Q: What are the two sequences?

A: The target is PurS, a subunit of phosphoribosylformylglycinamidine synthase, from the Terrabacteria group: MNANVTVYVSLKEGVLDPQGSAVEKSLHQLGYESVADVRVGKTMTLTMSGDSKEAIAKQVEAMCDQLLANPVIEDFTYEIEEVLSV

The starting design is a 93-residue minibinder: DNAIIEALDSAIERFEEYDKTRDEKDLKEGLRSIIEAAEYLTDAYAYFSEKDLKEVTEMIEEMLDELKKDVPKAIKKLIKVKDRMIELIKENQ

The two are predicted to dock like this:
């Protein structure tokens, strides 16, 4: 089966986010002073195929554990949208 | 040749031009360069201690806060950020 997968990677709660801090302060410089607590994450979209949705999910989790997320400082979630062939 | 240092240098140049022109374009371009440098810091968790990343992040925050008040002083703070990053990069060699 074919699937569209969206992976969301974010820093764990309490982990320092240098980019988030810089964005927040920069927005203050541009007049958006009410902005607080900016957190920056990654969204990756990919297409893949596999024997089942469960097999695809296992592959996605392995890719996140091995490469797409750093398990010490990041969490991930993902969504699998099956693309049905006629 | 180091992406963090290049981004910091670009920011310094833009804020120096902003000090002369007070053109919002120069301010925005400098801010984008700071955000780019900070992105590389987030990607560098594997290479730097959390203590060192926190130190540099706080230095950047102080520089950005100073931009509202005193642009030449903010530029001096940014040069200190660059110098500190050079030191940290050398420690990994």
């Amino acid at each position: 089966m074919n699937a569209n997968v969206t992976v969301y990677v974010s820093l764990k709660e309490g982990v320092l986010d240098p980019q988030g801090s810089a964005v927040e302060k920069s927005l203050h410089q541009l007049g958006y002073e009410s902005v607080a607590d900016v957190r920056v994450g990654k969204t990756m979209t990919l297409t893949m195929s596999g024997d089942s949705k469960e097999a695809i999910a296992k592959q996605v989790e392995a890719m996140c554990d091995q490469l797409l997320a750093n398990p010490v400082i990041e969490d991930f979630t993902y969504e699998i949208e099956e693309v049905l062939s006629v | 040749d180091n992406a963090i240092i290049e981004a910091l240098d670009s920011a310094i140049e833009r804020f120096e031009e902003y000090d002369k022109t007070r053109d919002e374009k120069d301010l925005k371009e400098g801010l984008r360069s700071i955000i780019e440098a900070a992105e590389y810091l987030t990607d560098a968790y594997a290479y730097f201690s959390e203590k060192d990343l926190k130190e540099v992040t706080e230095m950047i925050e102080e520089m950005l806060d100073e931009l509202k008040k005193d642009v030449p002083k903010a530029i001096k703070k940014l040069i200190k950020v660059k110098d500190r990053m050079i030191e940290l990069i050398k420690e990994n060699q």

Q: Where do they meet?

A: Mainly along a target helix carrying P18, Q19, S21, A22, V23, K25, S26, Q29 and L30. Beside it lie the target's loop from G14 to D17, loop residue I73, and strand residues L11 and K42. The binder covers this surface with its second and third helices. All structures and effects on binding here come from computational prediction, and none is measured.

Q: What happens with Y45E and L67V?

A: The pair is predicted to be neutral. Y45, on binder helix 2, packs against target V15, L16 and I73 and hydrogen-bonds to the L16 backbone, whereas glutamate only grazes this greasy patch. On helix 3, valine sits closer to target Q29 than L67 does. A gain may offset a loss, but the two cannot be separated. Neither mutation is kept.

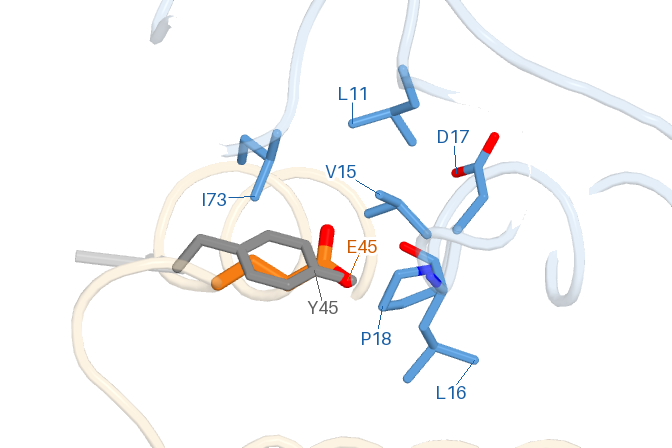
Y45E near target V15, L16, P18 and I73, with the old side chain gray, the new one orange and target residues blue. Throughout, dashed lines are the polar contacts of just the one model drawn; the text counts only contacts that most of the models share.

Q: And I34Y with K54F?

A: This mutant is predicted to be strongly deleterious. I34 on helix 2 only brushes target A22, as K54 on helix 3 does target L16. With aromatic rings at both, the model finds no reliable placement for the binder. There may be too little room for one or both.

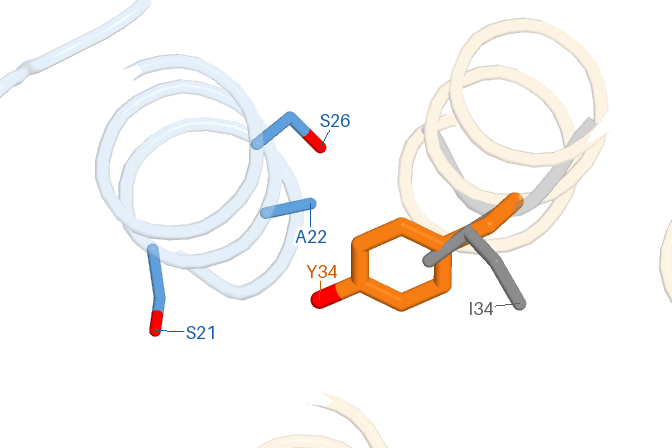
I34Y beside target S21, A22 and S26.

Q: How about E39L, L41Y and T42I?

A: The predicted effect is highly deleterious. All three sit on helix 2: E39 lies against target Q19, L41 against P18, and T42 hydrogen-bonds to the Q19 backbone. The mutant has no dependable pose. Isoleucine lacks threonine's hydroxyl and tyrosine adds bulk, so either could be responsible.

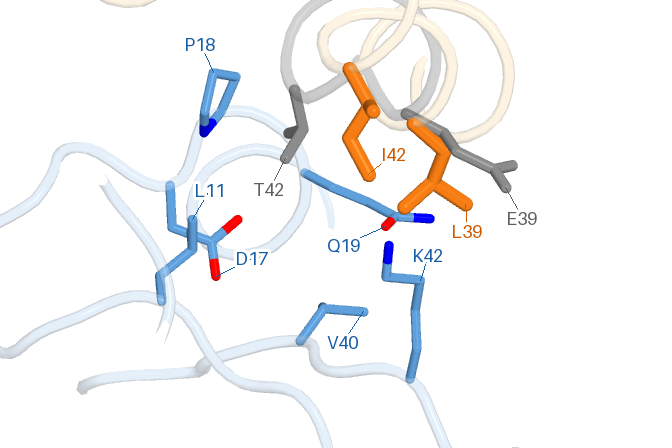
T42I and E39L near target D17, P18 and Q19, with the mutant laid onto the earlier design's pose.

Q: What do L31F, I34N and A38L do?

A: Together they are predicted to be severely deleterious. They line one face of helix 2, with L31 against target S26, Q29 and L30, I34 near A22, and A38 against P18 and Q19. The docking becomes uncertain. Alanine lets helices approach closely, so leucine could push them apart, though the larger ring at 31 or polar asparagine at 34 could also matter.

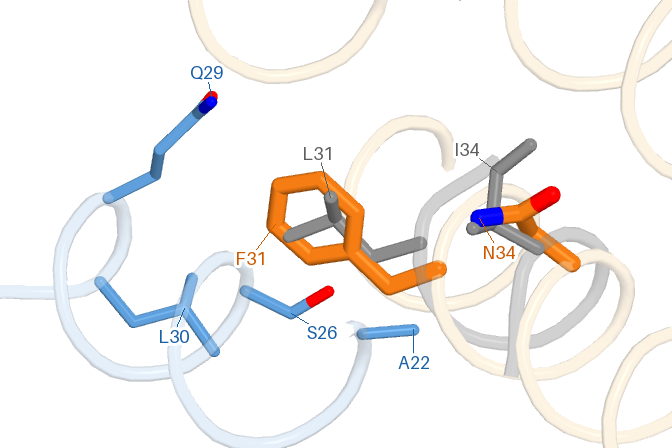
L31F and I34N facing target A22, S26, Q29 and L30.

Q: What about I34W, Y45Q and K68L?

A: Strongly deleterious, by prediction. The mutant puts a very large ring near target A22, removes the aromatic that covers V15, L16 and I73, and replaces the helix 3 lysine lying along Q29. No convincing complex emerges. Every substitution of I34 so far accompanies a large loss, but always alongside other mutations.

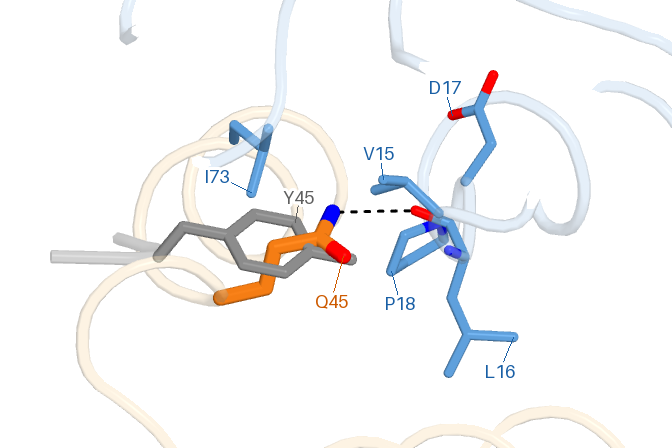
Y45Q near target V15, L16, P18 and I73.

Q: And K28F alone?

A: It is predicted to be deleterious. K28 on helix 2 rests on target L30. Phenylalanine might seem a natural partner for leucine, yet the pose becomes unreliable. Perhaps this edge suits a flexible chain whose charged tip can reach water.

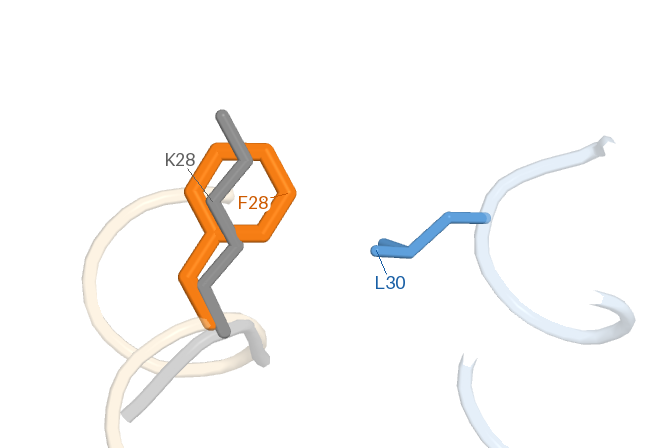
K28F beside target L30.

Q: What comes of L53I with K68R?

A: The pair is predicted to be beneficial, and this becomes the best design so far. Arginine keeps the contacts with target Q29 and adds a salt bridge to target E33, plausibly through its longer reach. Isoleucine, also on helix 3, lightly touches target P18 as well as L16. Binder K54 settles against L16, while K28, L31 and Y45 each lose some packing. Neither mutation can take sole credit.

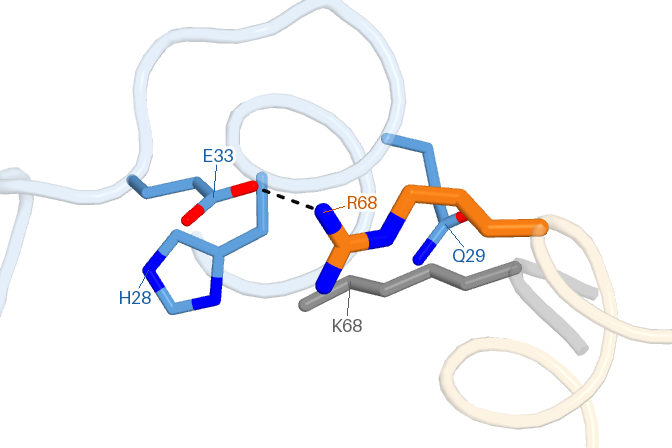
K68R near target H28, Q29 and E33.

Q: On that design, what about T42I, E61K and L67F?

A: The prediction is sharply deleterious. Binder T42 packs on target P18 and bonds to the Q19 backbone, E61 on helix 3 bonds to S21 and lies against K25, and L67 skims Q29. The mutant cannot be placed with confidence. Losing the hydroxyl, setting a lysine beside the target's K25 and adding bulk near Q29 are all possible causes.

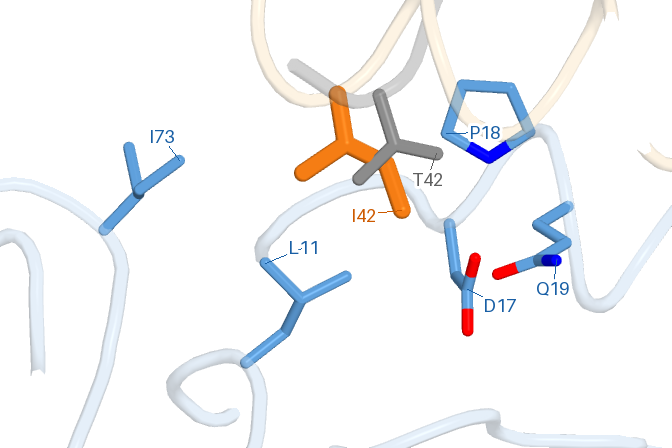
T42I near target L11, D17, P18 and Q19.

Q: What does L31R do by itself?

A: It is predicted to be highly deleterious. L31 fits against target S26 and L30, and with arginine no trustworthy pose remains. The likely reason is that a long, charged side chain suits this nonpolar contact poorly.

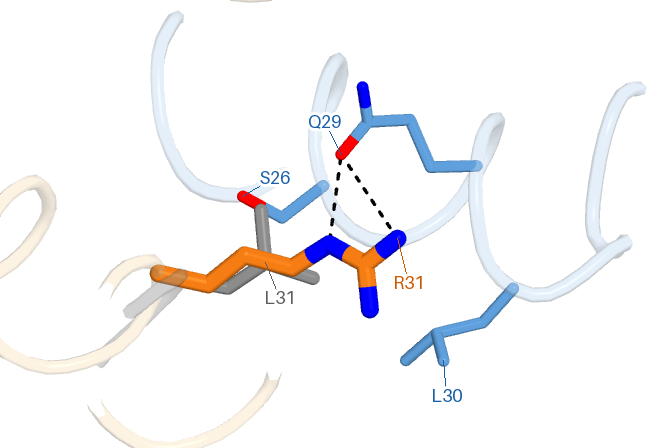
L31R facing target S26, Q29 and L30.

Q: And E39A with R68K?

A: These are predicted to be neutral, and the best design so far stands. Alanine still packs on target Q19, so that contact does not need glutamate. Lysine loses the E33 salt bridge and the hydrogen bond to Q29, but lies against target H28 and Q29. The bridge may be dispensable, or alanine may compensate.

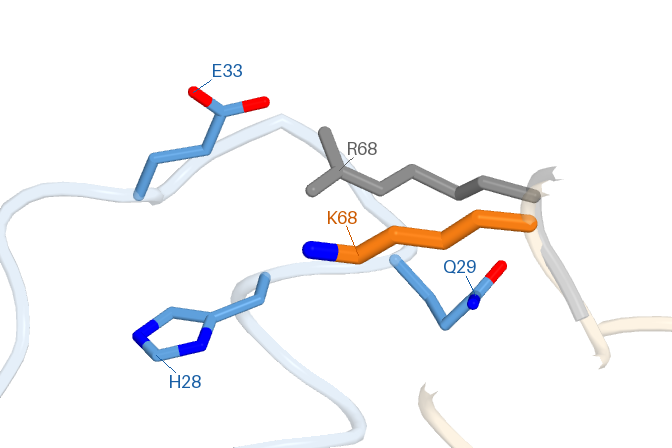
R68K near target H28, Q29 and E33.

Q: What about Y45F and R68E?

A: The combination is predicted to be deleterious. Phenylalanine packs on target L16 and I73 but has no hydroxyl for the L16 backbone. Glutamate loses the packing on target Q29 and the bridge to E33, which it might repel. Binder K28 and L31 regain some packing, evidently not enough. Since the Y45E mutant also lacks that hydroxyl and comes out neutral, the charge reversal is a reasonable but unproven suspect.

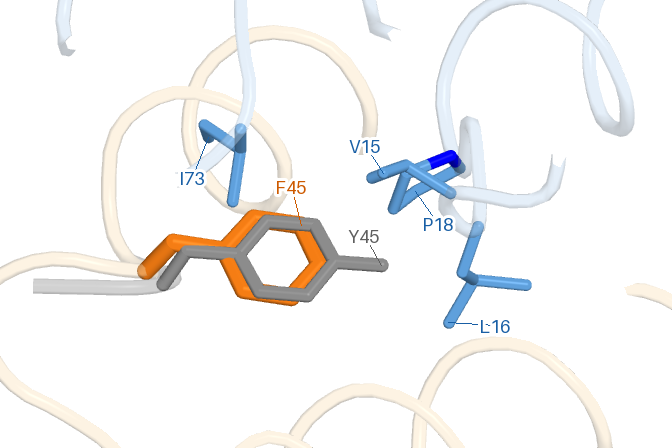
Y45F near target V15, L16, P18 and I73.

Q: What happens with E39G?

A: This single mutation is predicted to be beneficial, giving a new best design so far. Glycine hardly touches target Q19, but the backbone of binder I35, one turn away, now hydrogen-bonds to it. R68 loses its packing on target Q29. Glycine usually costs helix stability, but here removing the side chain seems to let Q19 reach the binder's backbone. Alanine, in the earlier neutral pair, does not produce that bond.

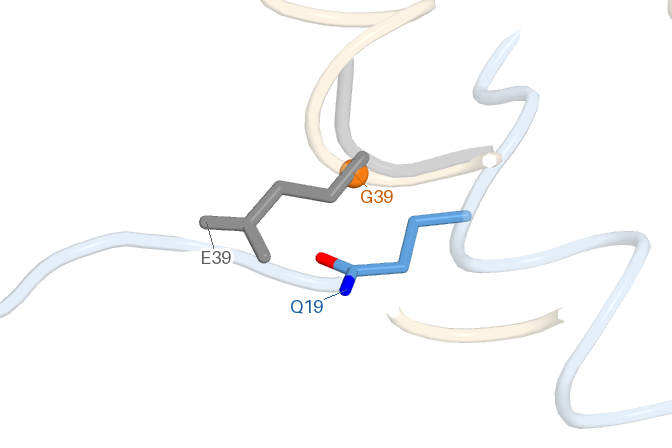
E39G beside target Q19.

Q: And K51E?

A: It is predicted to be neutral and is not kept. Neither side chain at this helix 3 position makes lasting contact with the target, which probably explains why reversing the charge matters so little.

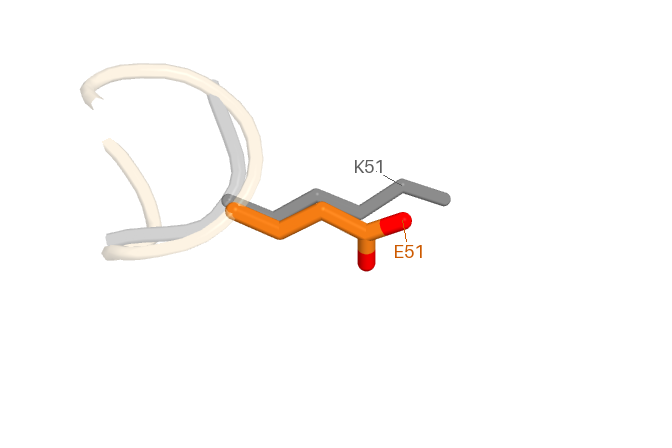
K51E, with no target residue close enough to be drawn.

Q: How do K54V, E61Q and D65Y fare?

A: They are predicted to be deleterious. All are on helix 3. Valine still packs on target L16, and glutamine keeps both the bond to S21 and the packing on K25. Tyrosine, however, gives up D65's salt bridge and packing with K25 and merely brushes Q29. Binder Y45 gains contact with target P18. Removing both acids beside K25 is the likeliest cost, though no mutant isolates it.

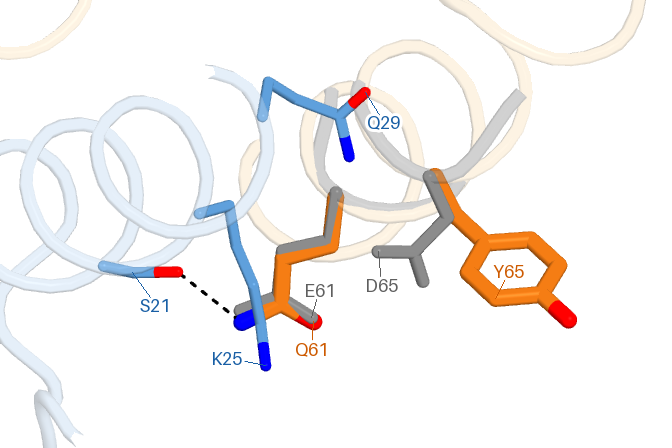
E61Q and D65Y near target S21, K25 and Q29.

Q: What does E50Y do?

A: The predicted effect is neutral, so it is not kept. E50 on helix 3 has no stable target contact, while tyrosine packs on target L16 and hydrogen-bonds to its backbone. The contacts look favorable and do not explain the absence of a gain.

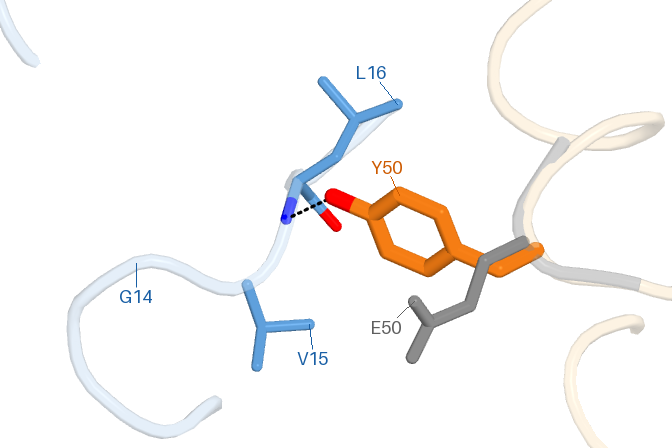
E50Y beside target G14, V15 and L16.

Q: And A46S, E50Y and L67I together?

A: This mutant is predicted to be beneficial, and all three are kept. Tyrosine makes the same contacts with target L16 as before. Isoleucine packs on target Q29, which leucine only skims, while R68's backbone loses its bond to Q29. Position 46 on helix 2 has no steady target contact as alanine or serine. Because E50Y alone is neutral, the gain appears to need one or both partners. L67I has the more visible role, though valine makes that contact too in a neutral mutant.

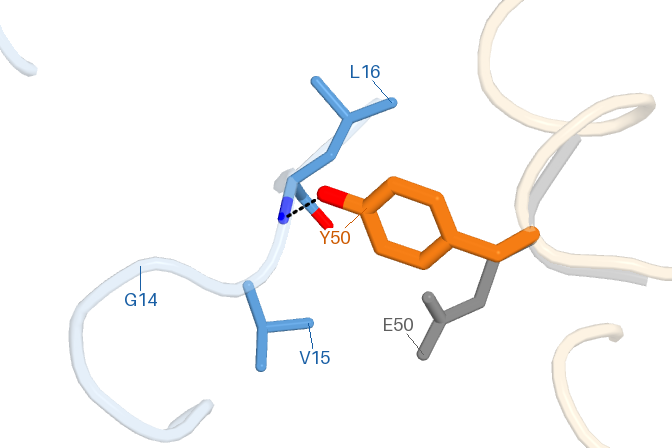
E50Y near target G14, V15 and L16.

Q: Which design is best overall?

A: The one carrying E39G, A46S, E50Y, L53I, L67I and K68R. Its modelled interface is confident, and it is predicted to be a large improvement on the start. Its sequence is: DNAIIEALDSAIERFEEYDKTRDEKDLKEGLRSIIEAAGYLTDAYSYFSYKDIKEVTEMIEEMLDEIRKDVPKAIKKLIKVKDRMIELIKENQ

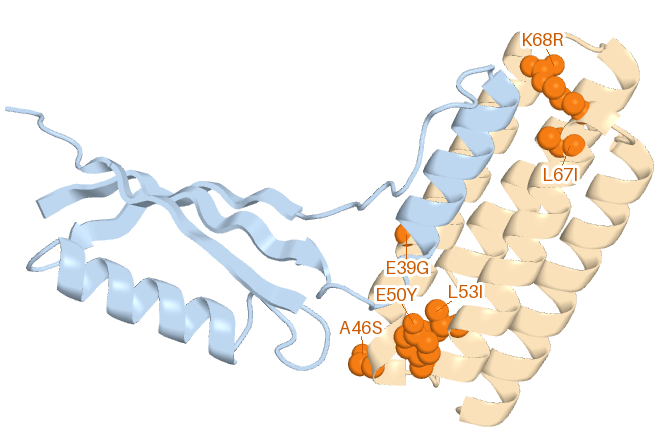
The final complex, with the target pale blue, the binder pale orange and side chains that differ from the start as orange spheres.

Q: What does this target want from a binder?

A: The predictions favor a close-fitting, mostly nonpolar helix 2. Binder L31 meets target S26 and L30, I35 meets A22 and V23, and A38 and L41 meet P18. T42 supplies a hydroxyl for the target's Q19 backbone, and glycine at 39 appears to leave room for the Q19 side chain. At the target's loop, the best design has tyrosines at 45 and 50 bonding to the L16 backbone, though neither is shown to be essential.

On helix 3, the predictions favor acids at 61 and 65 beside target S21 and K25, a branched aliphatic residue at 67 against Q29, and arginine or lysine at 68.

The clearest things to avoid are arginine at 31 and phenylalanine at 28, each predicted to be deleterious alone. Combined mutants also argue, less directly, against replacing I34, adding bulk at 38 or 41, removing the hydroxyl at 42, stripping the acids near target K25, or placing an acid at 68.